Side-chain replacements in a minibinder against a DUF2007 protein

The target was a DUF2007 domain-containing protein from Flavobacteriaceae, possibly a single domain of it.

Target sequence: MMKEHIKIFTGTSILVNRLAYLLDQINIPSIIKDDRESGRLAGFGTFGDSSELHIFNTDLEQATNVIENFQKEIKK

Starting minibinder, 85 residues: SLYLSEEETREKVEFLARLFGSELKRFIYDEKNAIVEFEIKDPKGLLMKYLSDRDLENFAREFGEDASVYYDKRKRSYIIRSYRN

The predicted pose of the binder on its target:
Amino acid sequence: MMKEHIKIFTGTSILVNRLAYLLDQINIPSIIKDDRESGRLAGFGTFGDSSELHIFNTDLEQATNVIENFQKEIKK
Amino acid sequence: SLYLSEEETREKVEFLARLFGSELKRFIYDEKNAIVEFEIKDPKGLLMKYLSDRDLENFAREFGEDASVYYDKRKRSYIIRSYRN
């Protein structure tokens, strides 16, 4: 079995870190891929979503409920 | 002037606190001087563990042009200020 990282969410750094926290509580490691610091990116509402959260594909089944609940949490 | 109303600002600050199980302790919205200041108590250390000072500065810049972030170790709280020139 070959493990590969897959992207499970794209959003602001704060939201990506929230999801990382939730996955950590169930012992699923994750990797955050940020937009590189450019020094020119400022403000919350002008740049859209620039951070990505990745997990191993072999962890996706275990992570699914957490991801779904998180997506409901951030929607109105 | 500040970018958002007091109500909009408070809602966003409260949302941040809820995401990491922290507590909003003080909230000051000074429209005359274009200053927002708030204190978020982080007793579980979750804000510190998962967010950098830069993340908090970027959040605060939603309310004004510049931001400062200070962590008070005794209170286990972030004191964050956003302001406009």
């Amino acid at each position: 079995m070959m493990k590969e990282h897959i992207k499970i969410f794209t959003g602001t750094s704060i939201l990506v870190n929230r999801l990382a926290y939730l996955l950590d509580q169930i012992n699923i490691p994750s990797i955050i891929k940020d937009d590189r610091e450019s020094g020119r990116l400022a403000g919350f509402g002008t740049f859209g979503d620039s951070s990505e959260l990745h997990i191993f594909n072999t962890d996706l089944e275990q992570a699914t409920n957490v991801i779904e609940n998180f997506q409901k949490e951030i929607k109105k | 002037s500040l970018y958002l109303s007091e109500e909009e600002t408070r809602e966003k600050v409260e949302f941040l606190a809820r995401l990491f199980g922290s507590e909003l302790k003080r909230f000051i919205y000074d429209e005359k001087n274009a200053i927002v200041e708030f204190e978020i108590k982080d007793p579980k250390g979750l804000l510190m563990k998962y967010l950098s000072d830069r993340d908090l500065e970027n959040f605060a810049r939603e309310f004004g042009e510049d931001a400062s972030v200070y962590y008070d170790k005794r209170k286990r709280s972030y004191i964050i200020r956003s302001y406009r020139n």

The site was a largely helical surface that included target Ser13, Ile14, Asn17, Arg18, Tyr21 and Asp24. All structures and binding outcomes here came from computation, and none was measured. Each variant was built from and compared with the parent sequence, meaning the best design at that point.

1. F20D replaced Phe20 in binder helix 1, which lay against target Asn17 and Arg18. With this replacement, the binder was predicted to grip the target far more loosely than the parent sequence did. No reliable binding pose emerged. A short, charged aspartate probably could not cover the surface that the ring had, even with an arginine nearby.

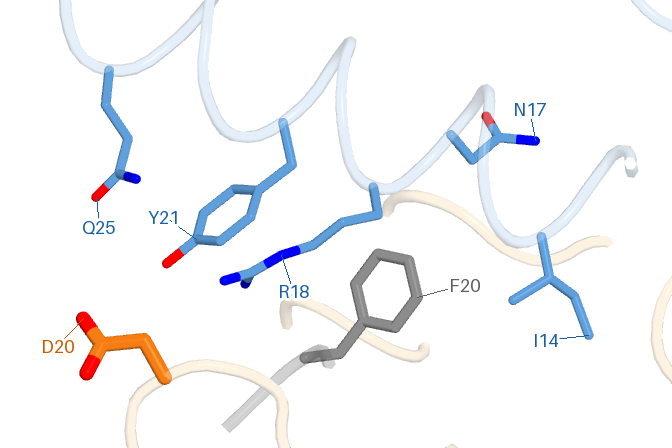
F20D laid onto the parent's pose near target Asn17, Arg18 and Tyr21, with the old side chain gray, the new one orange and target residues blue. The close-ups each come from a single predicted structure, whose polar contacts are dashed; the discussion ignores those that don't recur across predictions.

2. L46F changed Leu46 in binder helix 2, which rested on target Tyr21. The variant fell far short of the parent sequence in modelled binding, and its placement was uncertain. Two aromatic rings can pack well together, but the space beside Tyr21 may have been too tight for phenylalanine.

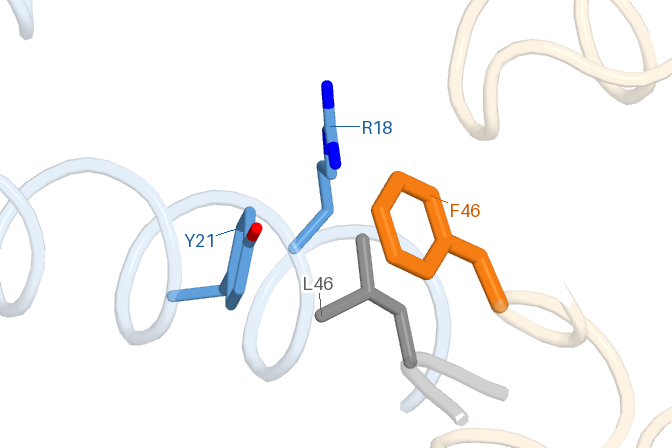
L46F beside target Arg18 and Tyr21.

3. L19P altered Leu19 in binder helix 1, which packed against target Arg18 and shared a backbone hydrogen bond with it. Binding dropped sharply, per model, and no dependable complex was obtained. Proline lacks an amide hydrogen and restricts the backbone, so it likely distorted the helix while also removing the leucine's packing.

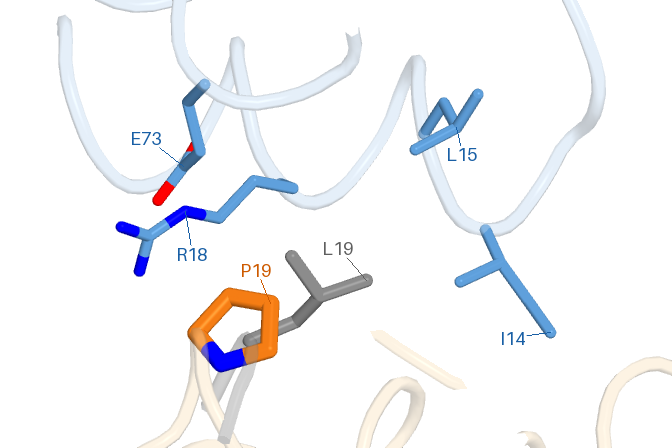
L19P superimposed on the parent's pose, with target Ile14, Leu15, Arg18 and Glu73.

4. R54H replaced Arg54 in binder helix 3, the salt-bridge partner of target Glu37. In the model, this appeared to leave binding about the same, and the parent sequence was kept. His54 only grazed target Arg36. The salt bridge apparently contributed little, as is common for ion pairs exposed to water.

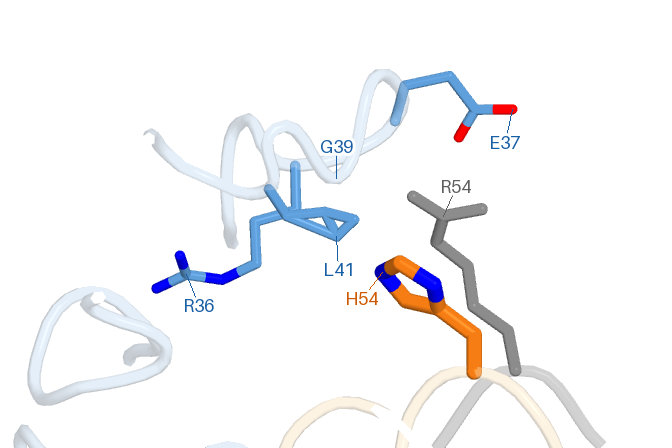
R54H near target Arg36 and Glu37.

5. L51M changed Leu51, a binder loop residue nestled against target Ile14 and Asn17. Predicted affinity decreased greatly, and the binder could not be placed with confidence. Methionine is also hydrophobic but is longer and more flexible, which suggested that this position depended on shape as well as nonpolar character.

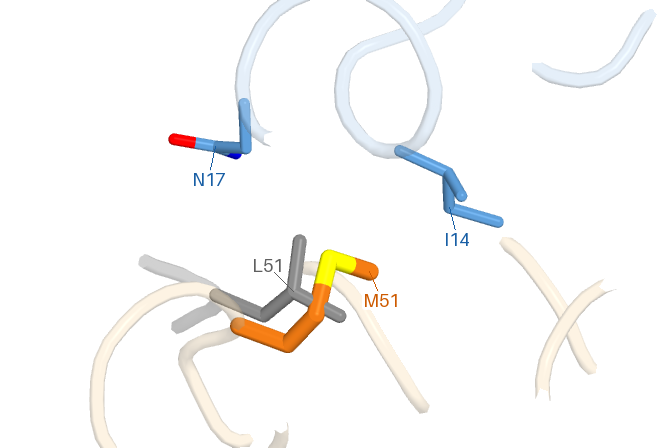
L51M with target Ile14 and Asn17.

6. F20M returned to binder Phe20 and its contacts with target Asn17 and Arg18. Once methionine was in place, the computed hold on the target was much looser than that of the parent sequence. The pose was unresolved. A flexible nonpolar chain seemed a poor substitute for a broad, flat ring.

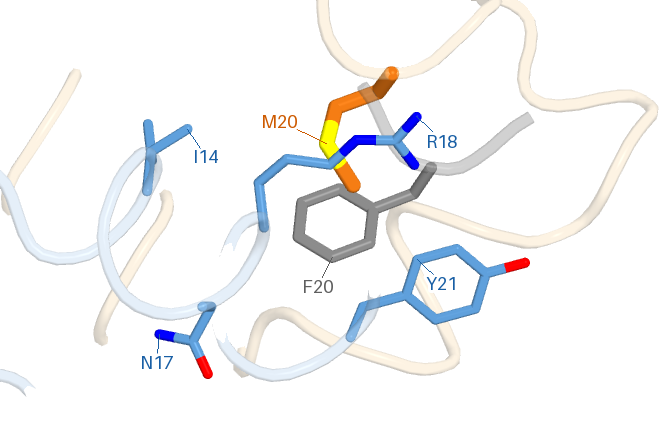
F20M among target Ile14, Asn17, Arg18 and Tyr21.

7. Y83F removed the hydroxyl from Tyr83 in binder strand 4, which had no consistent contact with the target. This variant underperformed the parent sequence in predicted binding and gave no trustworthy pose. The interface contacts did not explain the loss, though the hydroxyl may have supported the binder's own fold.

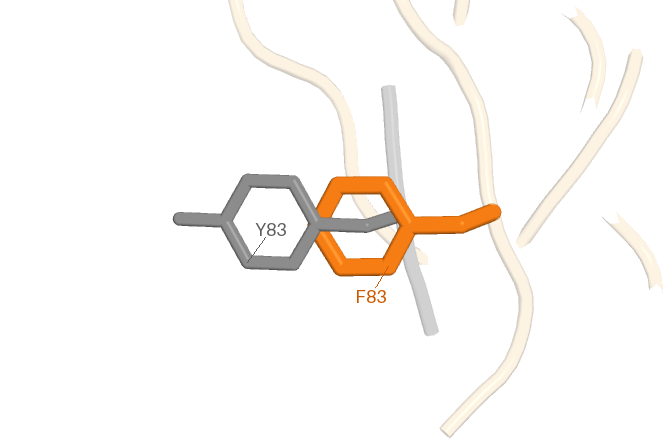
Y83F, with no target residue close enough to draw.

8. F20Y added a hydroxyl to binder Phe20, the ring lying on target Asn17 and Arg18. Modelled binding fell, though less steeply than with aspartate or methionine. The binding geometry was again uncertain. Keeping the ring probably preserved some packing, while the hydroxyl may have been crowded or costly to bury.

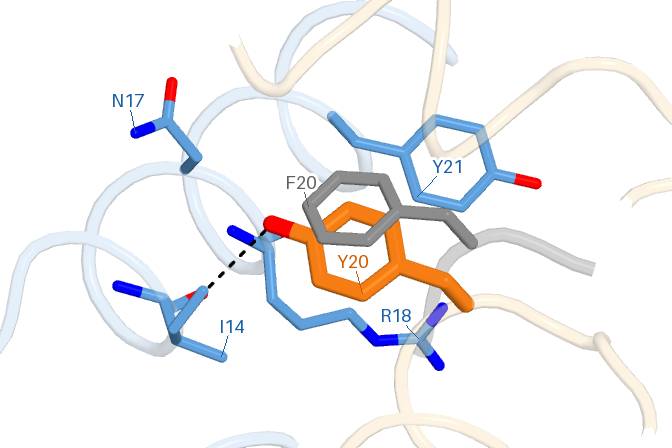
F20Y near target Asn17, Arg18 and Tyr21.

9. D55G removed the side chain of Asp55 in binder helix 3, which hydrogen-bonded to target Ser13. As modelled, the replacement appeared to impair binding severely, leaving no well-defined complex. Glycine cannot make a side-chain hydrogen bond and tends to destabilize helices, and either effect could have been responsible.

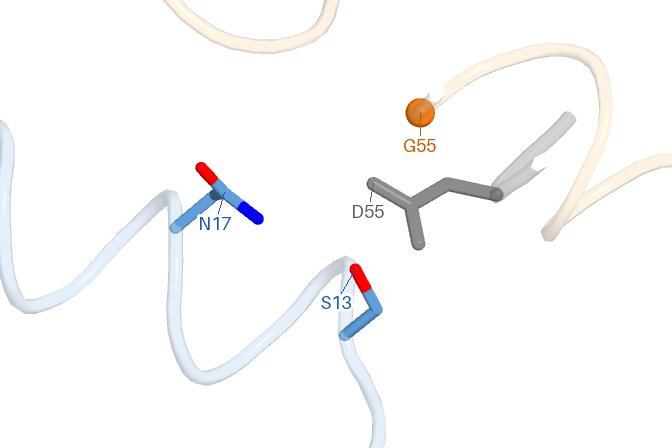
D55G with target Ser13 and Asn17.

10. F20E put glutamate in place of binder Phe20, which contacted target Asn17 and Arg18. Affinity was expected to decrease by a wide margin, and no convincing pose was found. The longer acid fared much as aspartate had, suggesting that possible charge pairing with Arg18 could not make up for the ring.

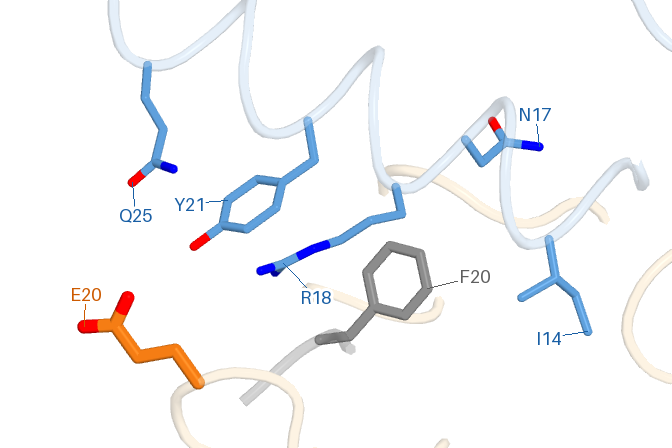
F20E overlaid on the parent's pose, near target Asn17, Arg18, Tyr21 and Gln25.

11. Y70R replaced Tyr70 in binder strand 3, which made no lasting contact with the target. With arginine there, the binder was predicted to grip more tightly than the parent sequence, and Y70R was carried forward. Arg70 had no steady target partner either, but binder Tyr50 gained packing against target Asp24, its hydrogen-bond partner. The benefit was presumably indirect, and the contacts did not reveal how it arose.

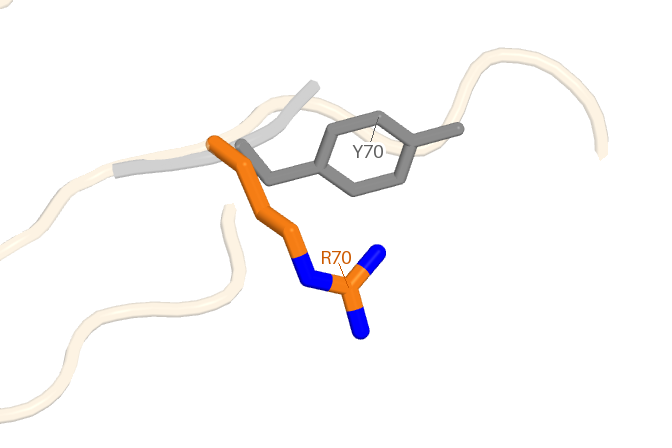
Y70R, with no target residue within drawing range.

12. P43N changed Pro43, a binder loop residue without a regular contact on the target. The variant outperformed the parent sequence in computed binding, so Y70R+P43N became the new parent. Asn43 also formed no stable target contact, while Phe15 in binder helix 1 gained packing against target Ile74. A more flexible loop may have let the binder settle differently, although that link was speculative.

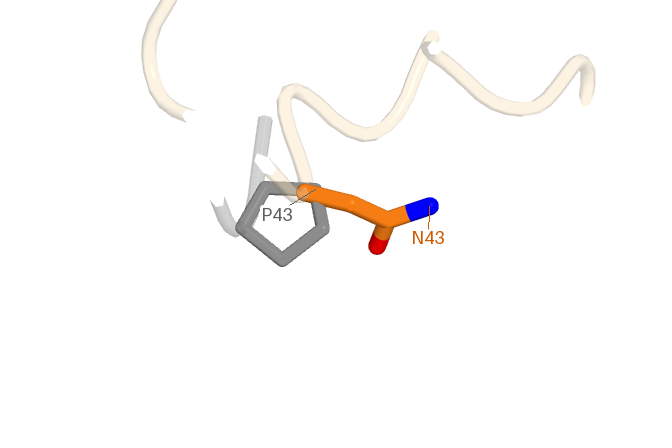
P43N, with no target residue near enough to show.

13. L51I swapped binder Leu51, the loop residue against target Ile14 and Asn17, for its isomer. Binding dropped steeply, per model, and the replacement was not kept. Ile51 still touched both residues, but binder Tyr50 lost its hydrogen bond to target Asp24. Branching closer to the backbone may have shifted the loop and the adjoining tyrosine. Together with L51M, this pointed to a specific preference for leucine's shape.

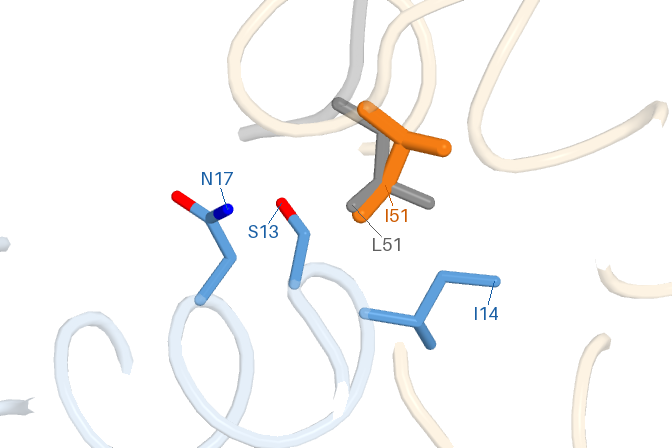
L51I beside target Ser13, Ile14 and Asn17.

14. L16Q replaced Leu16 in binder helix 1, which sat against target Ile14. The model indicated strongly impaired binding, with no reliable placement of the binder. Target Ile14 was also contacted by binder Leu51 and Phe59, and a polar amide was probably unfavorable within that hydrophobic cluster.

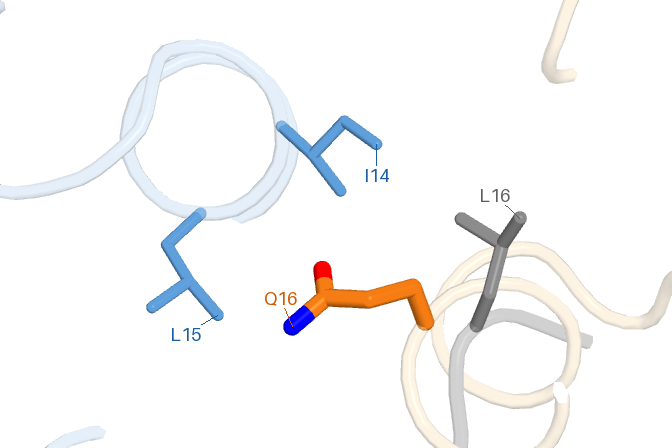
L16Q near target Ile14 and Leu15.

15. G21E added a side chain at Gly21, a binder loop position with no persistent target contact. Predicted affinity increased, and the parent sequence became Y70R+P43N+G21E. Binder Glu21 hydrogen-bonded to target Tyr21 and packed against it. This likely explained the gain, since a carboxylate can accept a bond from a tyrosine hydroxyl while the methylene groups lie along the ring. Binder Arg54 also came close to the similarly charged target Arg36.

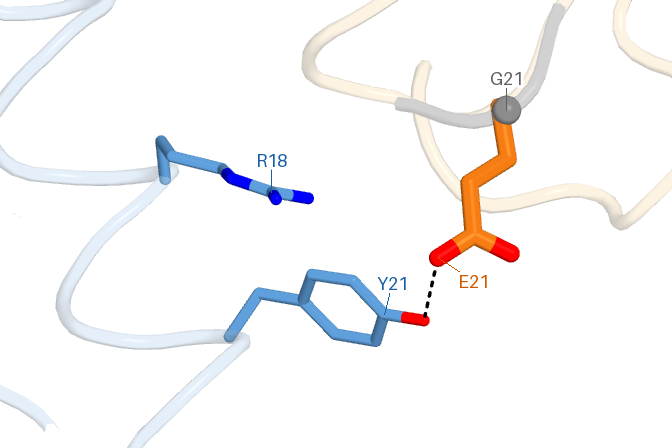
G21E with target Arg18 and Tyr21.

16. R54I replaced Arg54 in binder helix 3, which now leaned on target Arg36 despite their shared positive charge. The binder was predicted to grip about as tightly as the parent sequence, which was retained. Ile54 made only slight contact with Arg36. Relief of repulsion may have offset lost packing, but alongside R54H the simpler reading was that this position mattered little.

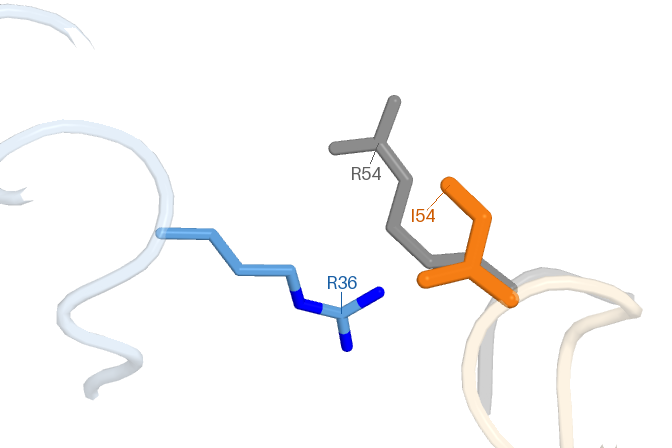
R54I beside target Arg36.

The best design overall was Y70R+P43N+G21E. Its predicted binding was far better than that of the starting design, and its interface was modelled with confidence.

Final sequence: SLYLSEEETREKVEFLARLFESELKRFIYDEKNAIVEFEIKDNKGLLMKYLSDRDLENFAREFGEDASVRYDKRKRSYIIRSYRN

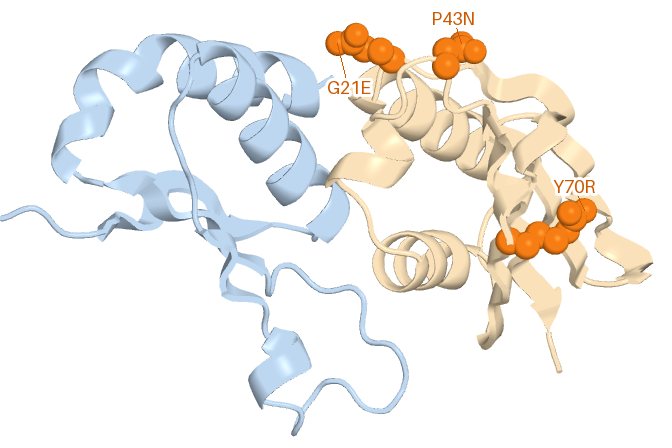
The whole final complex, with the target pale blue, the binder pale orange and the side chains introduced by Y70R+P43N+G21E as orange spheres.

The predictions favored a closely fitted hydrophobic core. Binder Leu16, Leu51 and Phe59 surrounded target Ile14, binder Leu19 lay on target Arg18 and Glu73, and binder Phe20 covered target Asn17 and Arg18. Target Tyr21 was best served by leucine at binder position 46 and glutamate at position 21. The favored design also kept hydrogen bonds from binder Asp55 to target Ser13 and from binder Tyr50 to target Asp24, although Tyr50, like Phe59, was never replaced.

The predictions argued against acids at binder position 20, a polar amide at 16, proline at 19 and glycine at 55. Even conservative replacements at 20, 46 and 51 were costly, whereas position 54 tolerated histidine or isoleucine. Away from direct contact, the predictions preferred binder Arg70, Asn43 and Tyr83, for reasons the interface did not make clear.